Fitting a minibinder to a HIT family protein

A leucine near the N-terminus of our target, a HIT family protein, sits on a short helix, and side chains from two helices of our 78-residue minibinder gather around it. The structures here, and every effect on binding, are computed predictions and not measurements.

Here is the target: MSNPTALNFGFPRTKVAETDLWVVLVRPKQPTFGSLVLICKEPARSLAELSVEAYADLQQAVQQIEAMLRAVVDHQKINYLALMMVDPDVHFHVIPRYEGVREHEGRVFRDAGWPAVPNLAETVELDMDAASRLADHLRKQWRGASA

And here is the starting binder: GKKESKKEKKIKKRLKKFLKKLLKVSPQMKKNAKIILKYIEEGYSAKEIIEAIAFVLENEPEQKKEFEEEFKEELEAQ

This is the structural model for those sequences.
Amino acid sequence: MSNPTALNFGFPRTKVAETDLWVVLVRPKQPTFGSLVLICKEPARSLAELSVEAYADLQQAVQQIEAMLRAVVDHQKINYLALMMVDPDVHFHVIPRYEGVREHEGRVFRDAGWPAVPNLAETVELDMDAASRLADHLRKQWRGASA
Amino acid sequence: GKKESKKEKKIKKRLKKFLKKLLKVSPQMKKNAKIILKYIEEGYSAKEIIEAIAFVLENEPEQKKEFEEEFKEELEAQ
Repeated sequence: MSNPTALNFGFPRTKVAETDLWVVLVRPKQPTFGSLVLICKEPARSLAELSVEAYADLQQAVQQIEAMLRAVVDHQKINYLALMMVDPDVHFHVIPRYEGVREHEGRVFRDAGWPAVPNLAETVELDMDAASRLADHLRKQWRGASA
Repeated sequence: GKKESKKEKKIKKRLKKFLKKLLKVSPQMKKNAKIILKYIEEGYSAKEIIEAIAFVLENEPEQKKEFEEEFKEELEAQ
């Protein structure tokens, strides 16, 4: 696995967890509280290039992600966006959606696009220390293969 | 951590030398190695740098073997 997407999103400091074929990172620019990047470990450049094994493992990853985010964020919806406009490796932006605000470590996170599409341009930007602390906080709720 | 021991500085020097060799492997590895070299300048720990290198070498068997041989003790300490 030699894709730069994970590094561009702050791996390893931002790492929440891994499955066999996916890595889960805190998104340093947080459009909503708990926003993640879910990156495939295969060198695929489109969803059509993913193996059957990667799709099967994705089911495991998203089940864990949704349980974790439910516990920490109490979201109403989750949006998965597969864009790959800048970073070509297969990945999803995982965006929890909710009315009102969430607060964490003295910061206020509003879902600026609620109830429409997420506004990826309006973010709370975490420095690497803050992103690492959020990753640690989220990891405590990650269950399954790593527990 | 944020404060480097003499031992950690020596390990980072060896890691930096290894990363400079990766600049010559391929265009993609050059990009990856440049990012990880910036980690050293930004004060990432040796453990974090080792993890990043291991990650980008997973599909590079020759460089992976060389890395594992040169940094065997550091990898076992993780």

That leucine is the target's Leu7, met by binder Asn32, Ile35, Ile36 and Tyr39 from helix 2 and Val56 from helix 3. Nearby, the target offers nonpolar Phe11 and Pro12, then positively charged Arg13 and Lys15. Each round changes the best binder so far, which we call the template.

We begin with glycine 43 to glutamate and valine 56 to glutamine. It would seem from the prediction that they lower affinity. In the template, Gly43, in a loop, grazes target Arg13, and Val56 rests on Leu7. The variant cannot be placed reliably on the target. A polar amide may suit leucine poorly, or the loop may need glycine's flexibility; we cannot separate the two.

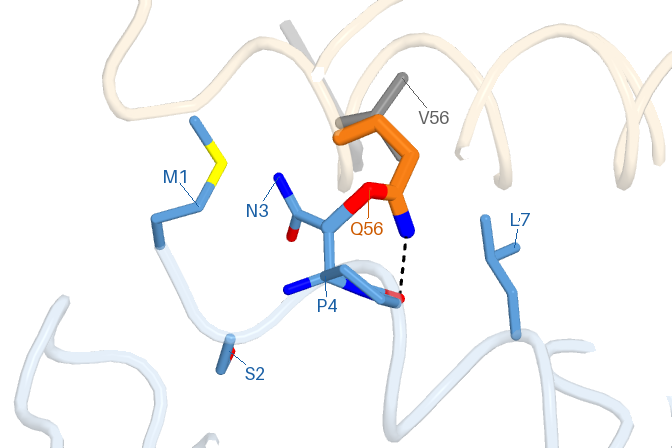
Valine 56 to glutamine near target Met1, Ser2 and Leu7, with the old side chain gray, the new one orange and the target blue. Here and below, any dashes link polar atoms that lie close in one sampled model; the text counts only contacts that most of the models share.

Next come glutamate 48 to aspartate and lysine 65 to glutamate. Of the two, template and variant, neither is predicted to bind better. On helix 3, the shorter Asp48 keeps target Pro12 but gives up the salt bridge to Arg13, suggesting that bridge is dispensable. Position 65, on helix 4, has no lasting target contact either way.

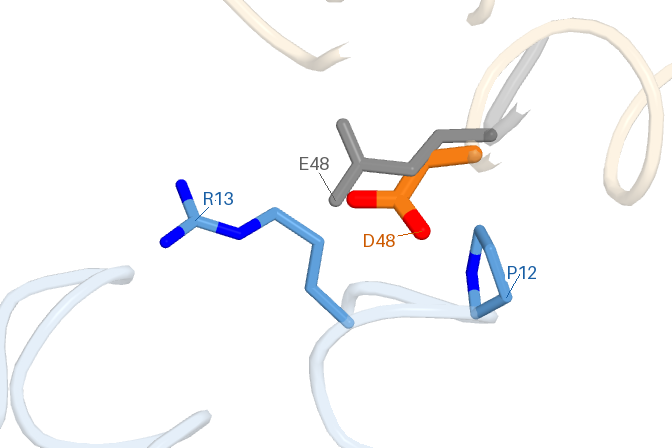
Glutamate 48 to aspartate beside target Pro12 and Arg13.

With glutamate 51 to methionine and asparagine 59 to tyrosine, the binder is expected to bind as avidly as the template. Met51, on helix 3, keeps target Pro12 and loses Phe11 and the Lys15 salt bridge, but no longer puts a negative charge near Glu18. In the following loop, Tyr59 trades a hydrogen bond to the target's Met1 backbone for added packing on Lys41, Glu42 and Pro43. Gains and losses may cancel.

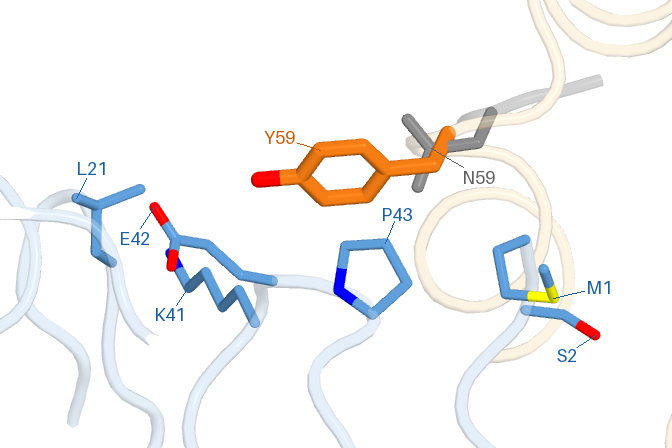
Asparagine 59 to tyrosine near target Met1, Lys41, Glu42 and Pro43.

Now we try alanine 52 to lysine and leucine 57 to phenylalanine, both on helix 3. Relative to the template, this variant is predicted to bind far worse, and its placement is uncertain. Ala52 lies just within reach of target Leu7, Phe11 and Pro12, where a long, charged side chain plausibly has no room. Leu57 has no regular target contact, though enlarging it could disturb the binder's fold.

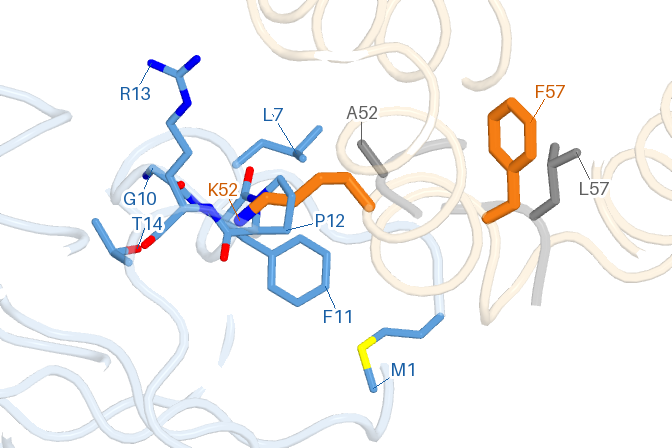
Alanine 52 to lysine and leucine 57 to phenylalanine, overlaid on the earlier design's pose near target Leu7, Phe11 and Pro12.

For glutamine 28 to glutamate, on helix 2, one would expect binding just as tight as the template's. Gln28 only brushes target Ser2 and Pro4, while Glu28 forms a salt bridge with Arg45. The hydrogen bond to the Met1 backbone also passes from binder Asn59 to Glu60. The new charge pair buys nothing evident, perhaps because water competes for it.

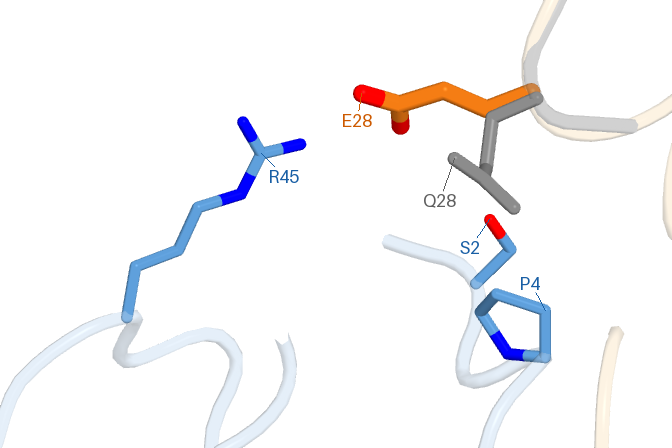
Glutamine 28 to glutamate with target Ser2, Pro4 and Arg45.

The next round combines tyrosine 39 to serine, phenylalanine 55 to methionine and leucine 57 to glycine. These appear to leave predicted affinity lower. Tyr39 lies against target Leu7 and Phe11 and hydrogen-bonds to their backbone; serine does neither. Met55 still covers Ala6 and Phe11, as the ring did. Gly57 stays off the target but could loosen helix 3, so any of these changes might be responsible.

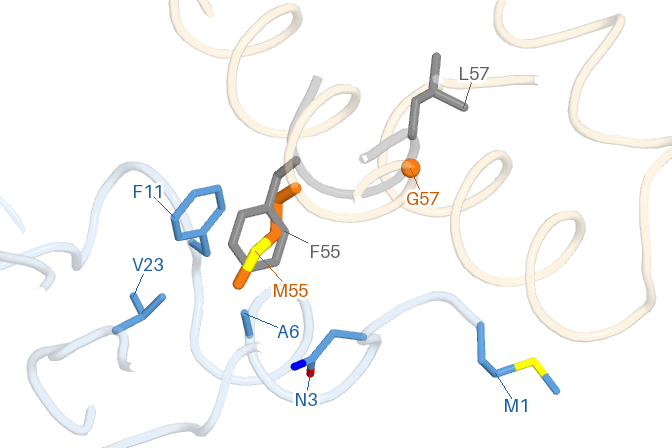
Phenylalanine 55 to methionine and leucine 57 to glycine, with target Ala6, Phe11 and Val23.

Take glutamate 51 to aspartate with asparagine 59 to arginine. Between this variant and the template, the prediction favors neither. Asp51 retains only target Pro12, leaving both attractive Lys15 and repulsive Glu18. Arg59 lies along Met1 and Pro43, and hydrogen-bonds to the backbone of Lys41 instead of Met1. Again these positions seem tolerant, at least when changed together.

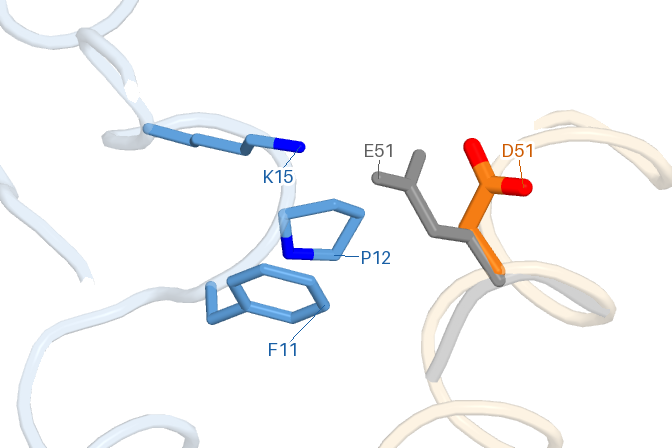
Glutamate 51 to aspartate beside target Phe11, Pro12 and Lys15.

The binder with tyrosine 39 to leucine alone should, by computation, bind as avidly as the template. Yet leucine has no hydroxyl for the hydrogen bonds to the target's Leu7 and Phe11 backbone, and it only skims Phe11. Evidently a well-connected residue can be replaceable, and the contacts do not tell us why.

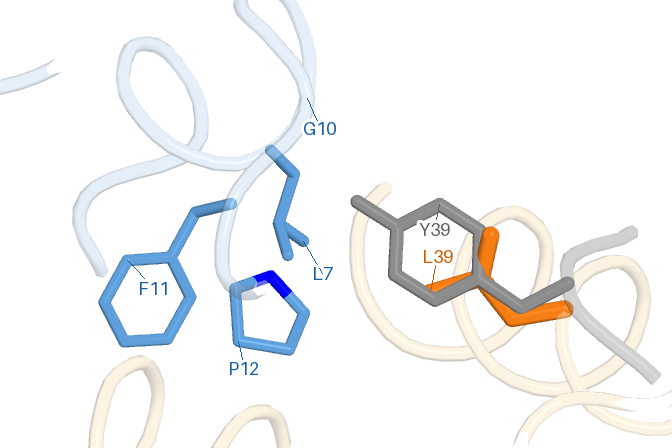
Tyrosine 39 to leucine near target Leu7, Gly10, Phe11 and Pro12.

One turn back along helix 2, we change isoleucine 36 to histidine. Relative to the template, it probably binds worse in the model, which finds no dependable arrangement for the complex. Ile36 presses on target Leu7, and a flat, polar imidazole is likely a poor substitute for that branched hydrocarbon.

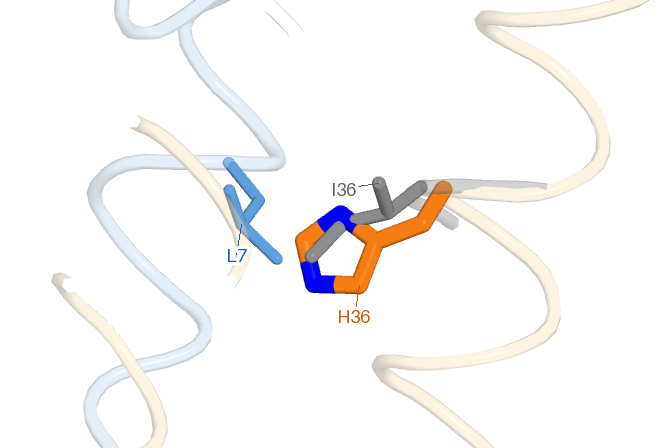
Isoleucine 36 to histidine against target Leu7.

We return to position 28 with glutamine 28 to aspartate. One would expect this variant to bind more tightly than the template. Asp28 has no persistent target contact, where glutamine brushed Ser2 and Pro4, and binder Asn59 loses its hydrogen bond to Met1. The contacts do not explain the gain, nor does charge alone, since glutamate made no difference. This variant becomes the template.

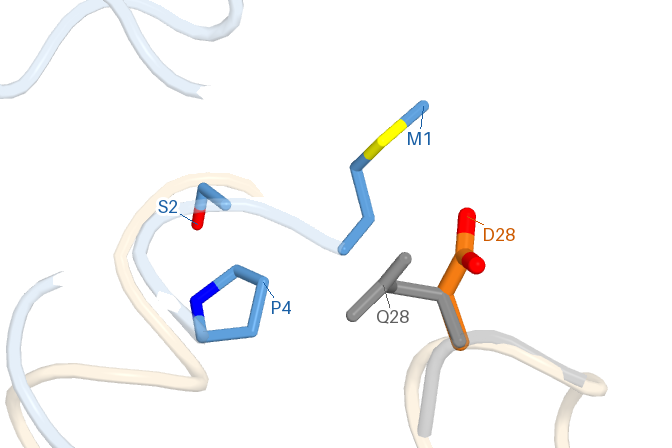
Glutamine 28 to aspartate near target Met1, Ser2 and Pro4.

Then comes valine 56 to leucine, which would seem to leave predicted affinity far lower. Valine sits on target Leu7; leucine loses that contact and merely grazes Ser2. Binder Phe55 also comes away from target Val23. Both side chains are hydrophobic, so the likely issue is shape, with the longer one upsetting how helix 3 settles.

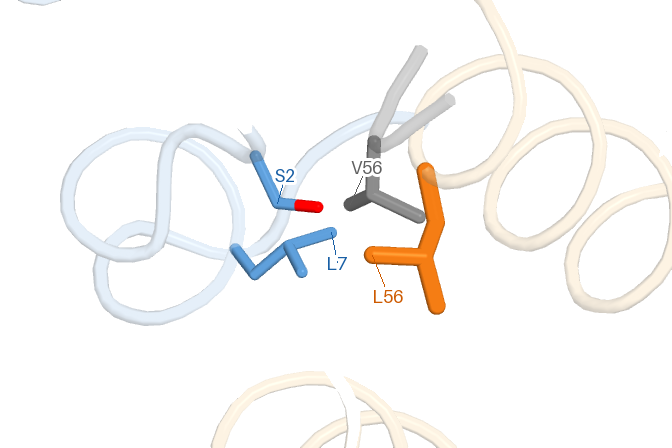
Valine 56 to leucine beside target Ser2 and Leu7.

We next try glutamate 48 to lysine. Of the two, the template is the better predicted binder. Lys48 still touches target Pro12 and Arg13, but the salt bridge is gone. Since aspartate lost that bridge earlier without apparent cost, the likelier trouble is a positive charge beside arginine.

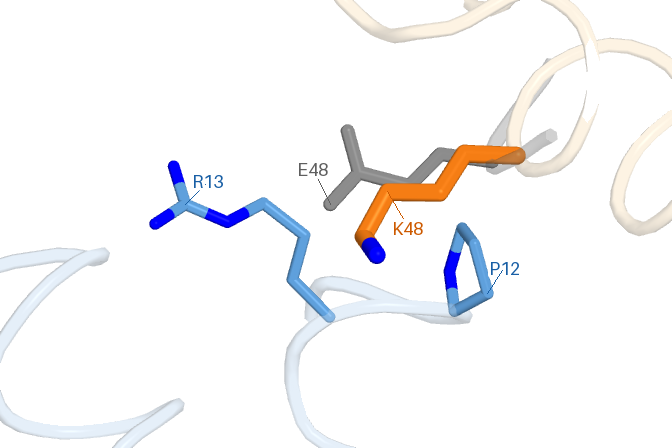
Glutamate 48 to lysine beside target Pro12 and Arg13.

With glycine 1 to serine, tyrosine 39 to arginine and glutamate 48 to aspartate, the binder is expected to bind less avidly than the template. Position 1 stays clear of the target, and this time Asp48 keeps the Arg13 bridge. Arg39 hydrogen-bonds to the target's Leu7 and Phe11 backbone but no longer covers Phe11, while binder Phe55 loses Val23. A charge on this nonpolar patch is a reasonable suspect, though not tested alone.

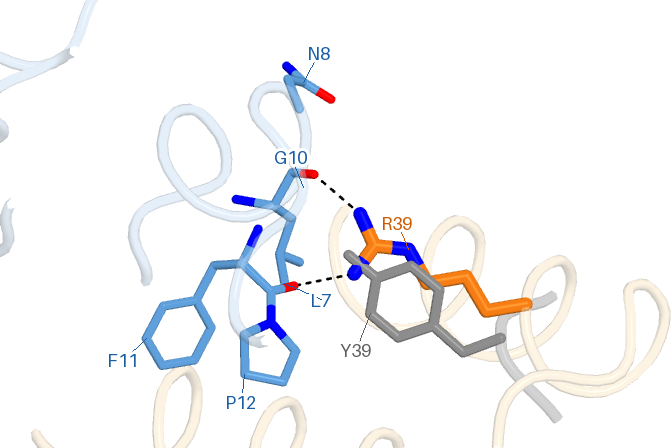
Tyrosine 39 to arginine near target Leu7, Gly10 and Phe11.

Now consider asparagine 32 to serine with tyrosine 44 to tryptophan. Relative to the template, this variant is predicted to bind better. Position 32 trades packing on target Leu7 for a hydrogen bond to Ser2. In the loop between helices 2 and 3, Tyr44 lay only on Arg13, whereas the broader indole also covers Gly10, Pro12 and Met128. Binder Lys31 gains target Pro4, and Glu60 engages Met1 and Ser2. Either change could supply the gain, and we carry both forward.

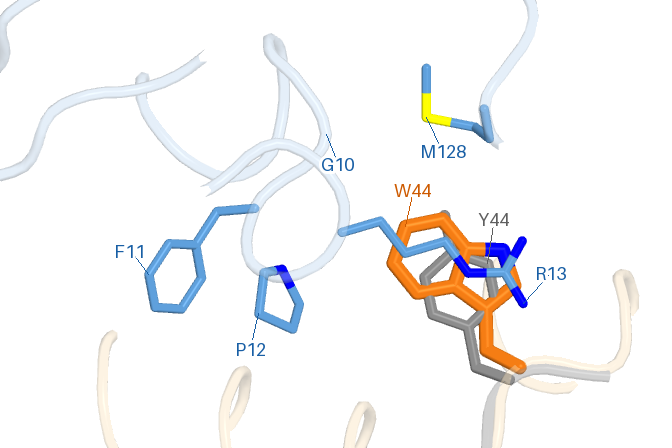
Tyrosine 44 to tryptophan with target Gly10, Pro12, Arg13 and Met128.

We follow with tryptophan 44 back to tyrosine, glutamate 48 to aspartate and valine 56 to alanine. One would expect weaker binding than the template's. Tyr44 holds target Arg13 and Met128 but releases Gly10 and Pro12. Asp48 stays against Pro12 and Arg13 without the salt bridge, and Ala56 scarcely reaches Leu7. Thinner packing at 44 and 56 is a plausible cause, in unknown shares.

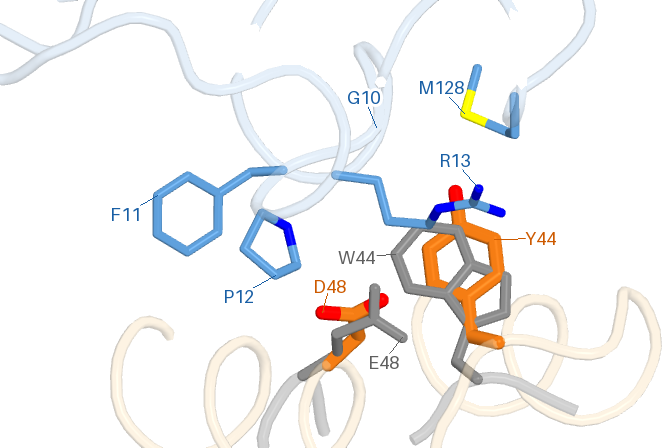
Tryptophan 44 to tyrosine and glutamate 48 to aspartate, near target Gly10, Pro12, Arg13 and Met128.

On helix 3, we combine glutamate 48 to aspartate, isoleucine 53 to valine and glutamate 58 to arginine. It would seem that they raise predicted affinity. Asp48 keeps target Pro12 and lets go of Arg13, and position 53 remains off the interface. Glu58 made no lasting contact, but Arg58 lies along target Lys41 and hydrogen-bonds to its backbone. Elsewhere, binder Asp28 and Val56 engage Ser2, while Tyr39 and Glu60 shed some contacts. Arginine's reach is an appealing explanation, but it is never tested alone. All three changes are kept.

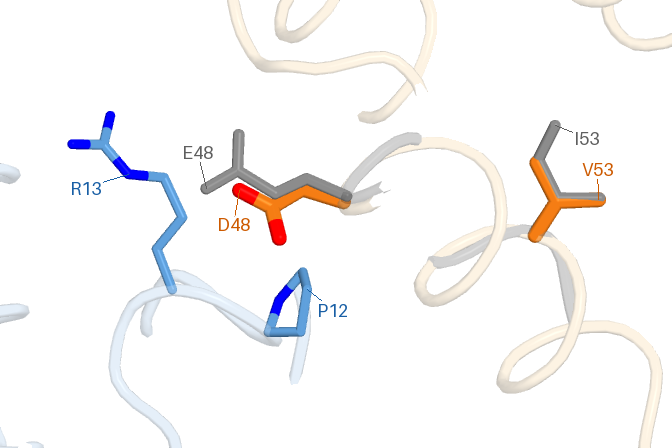
Glutamate 48 to aspartate and isoleucine 53 to valine, with target Pro12 and Arg13.

That gives our best design, confidently placed and predicted to bind far better than the start: GKKESKKEKKIKKRLKKFLKKLLKVSPDMKKSAKIILKYIEEGWSAKDIIEAVAFVLRNEPEQKKEFEEEFKEELEAQ

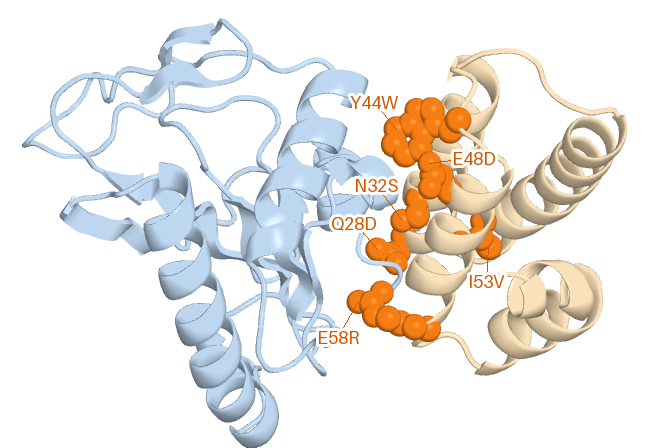
The final complex, with the target pale blue, the binder pale orange and side chains that differ from the start as orange spheres.

So what does this target want? The predictions favor a close, nonpolar fit around its Leu7, from binder Ile35, Ile36 and especially Val56, with Phe55 over target Ala6, Phe11 and Val23. Binder position 39 accepts tyrosine or leucine. Around that center, they favor Asp28, which in the final model pairs with target Ser2 and Arg45. They also favor Ser32 hydrogen-bonding to Ser2, Trp44 spanning Pro12, Arg13 and Met128, and Arg58 reaching the Lys41 backbone, though these three arrive alongside other changes.

The predictions argue against histidine at binder position 36, leucine at 56 and lysine at 48, where either acid appears acceptable. More tentatively, they discourage a bulky, charged residue at 52, serine or arginine at 39, and glutamine or alanine at 56. Individual salt bridges seem negotiable here, while the fit around the target's leucine leaves much less freedom.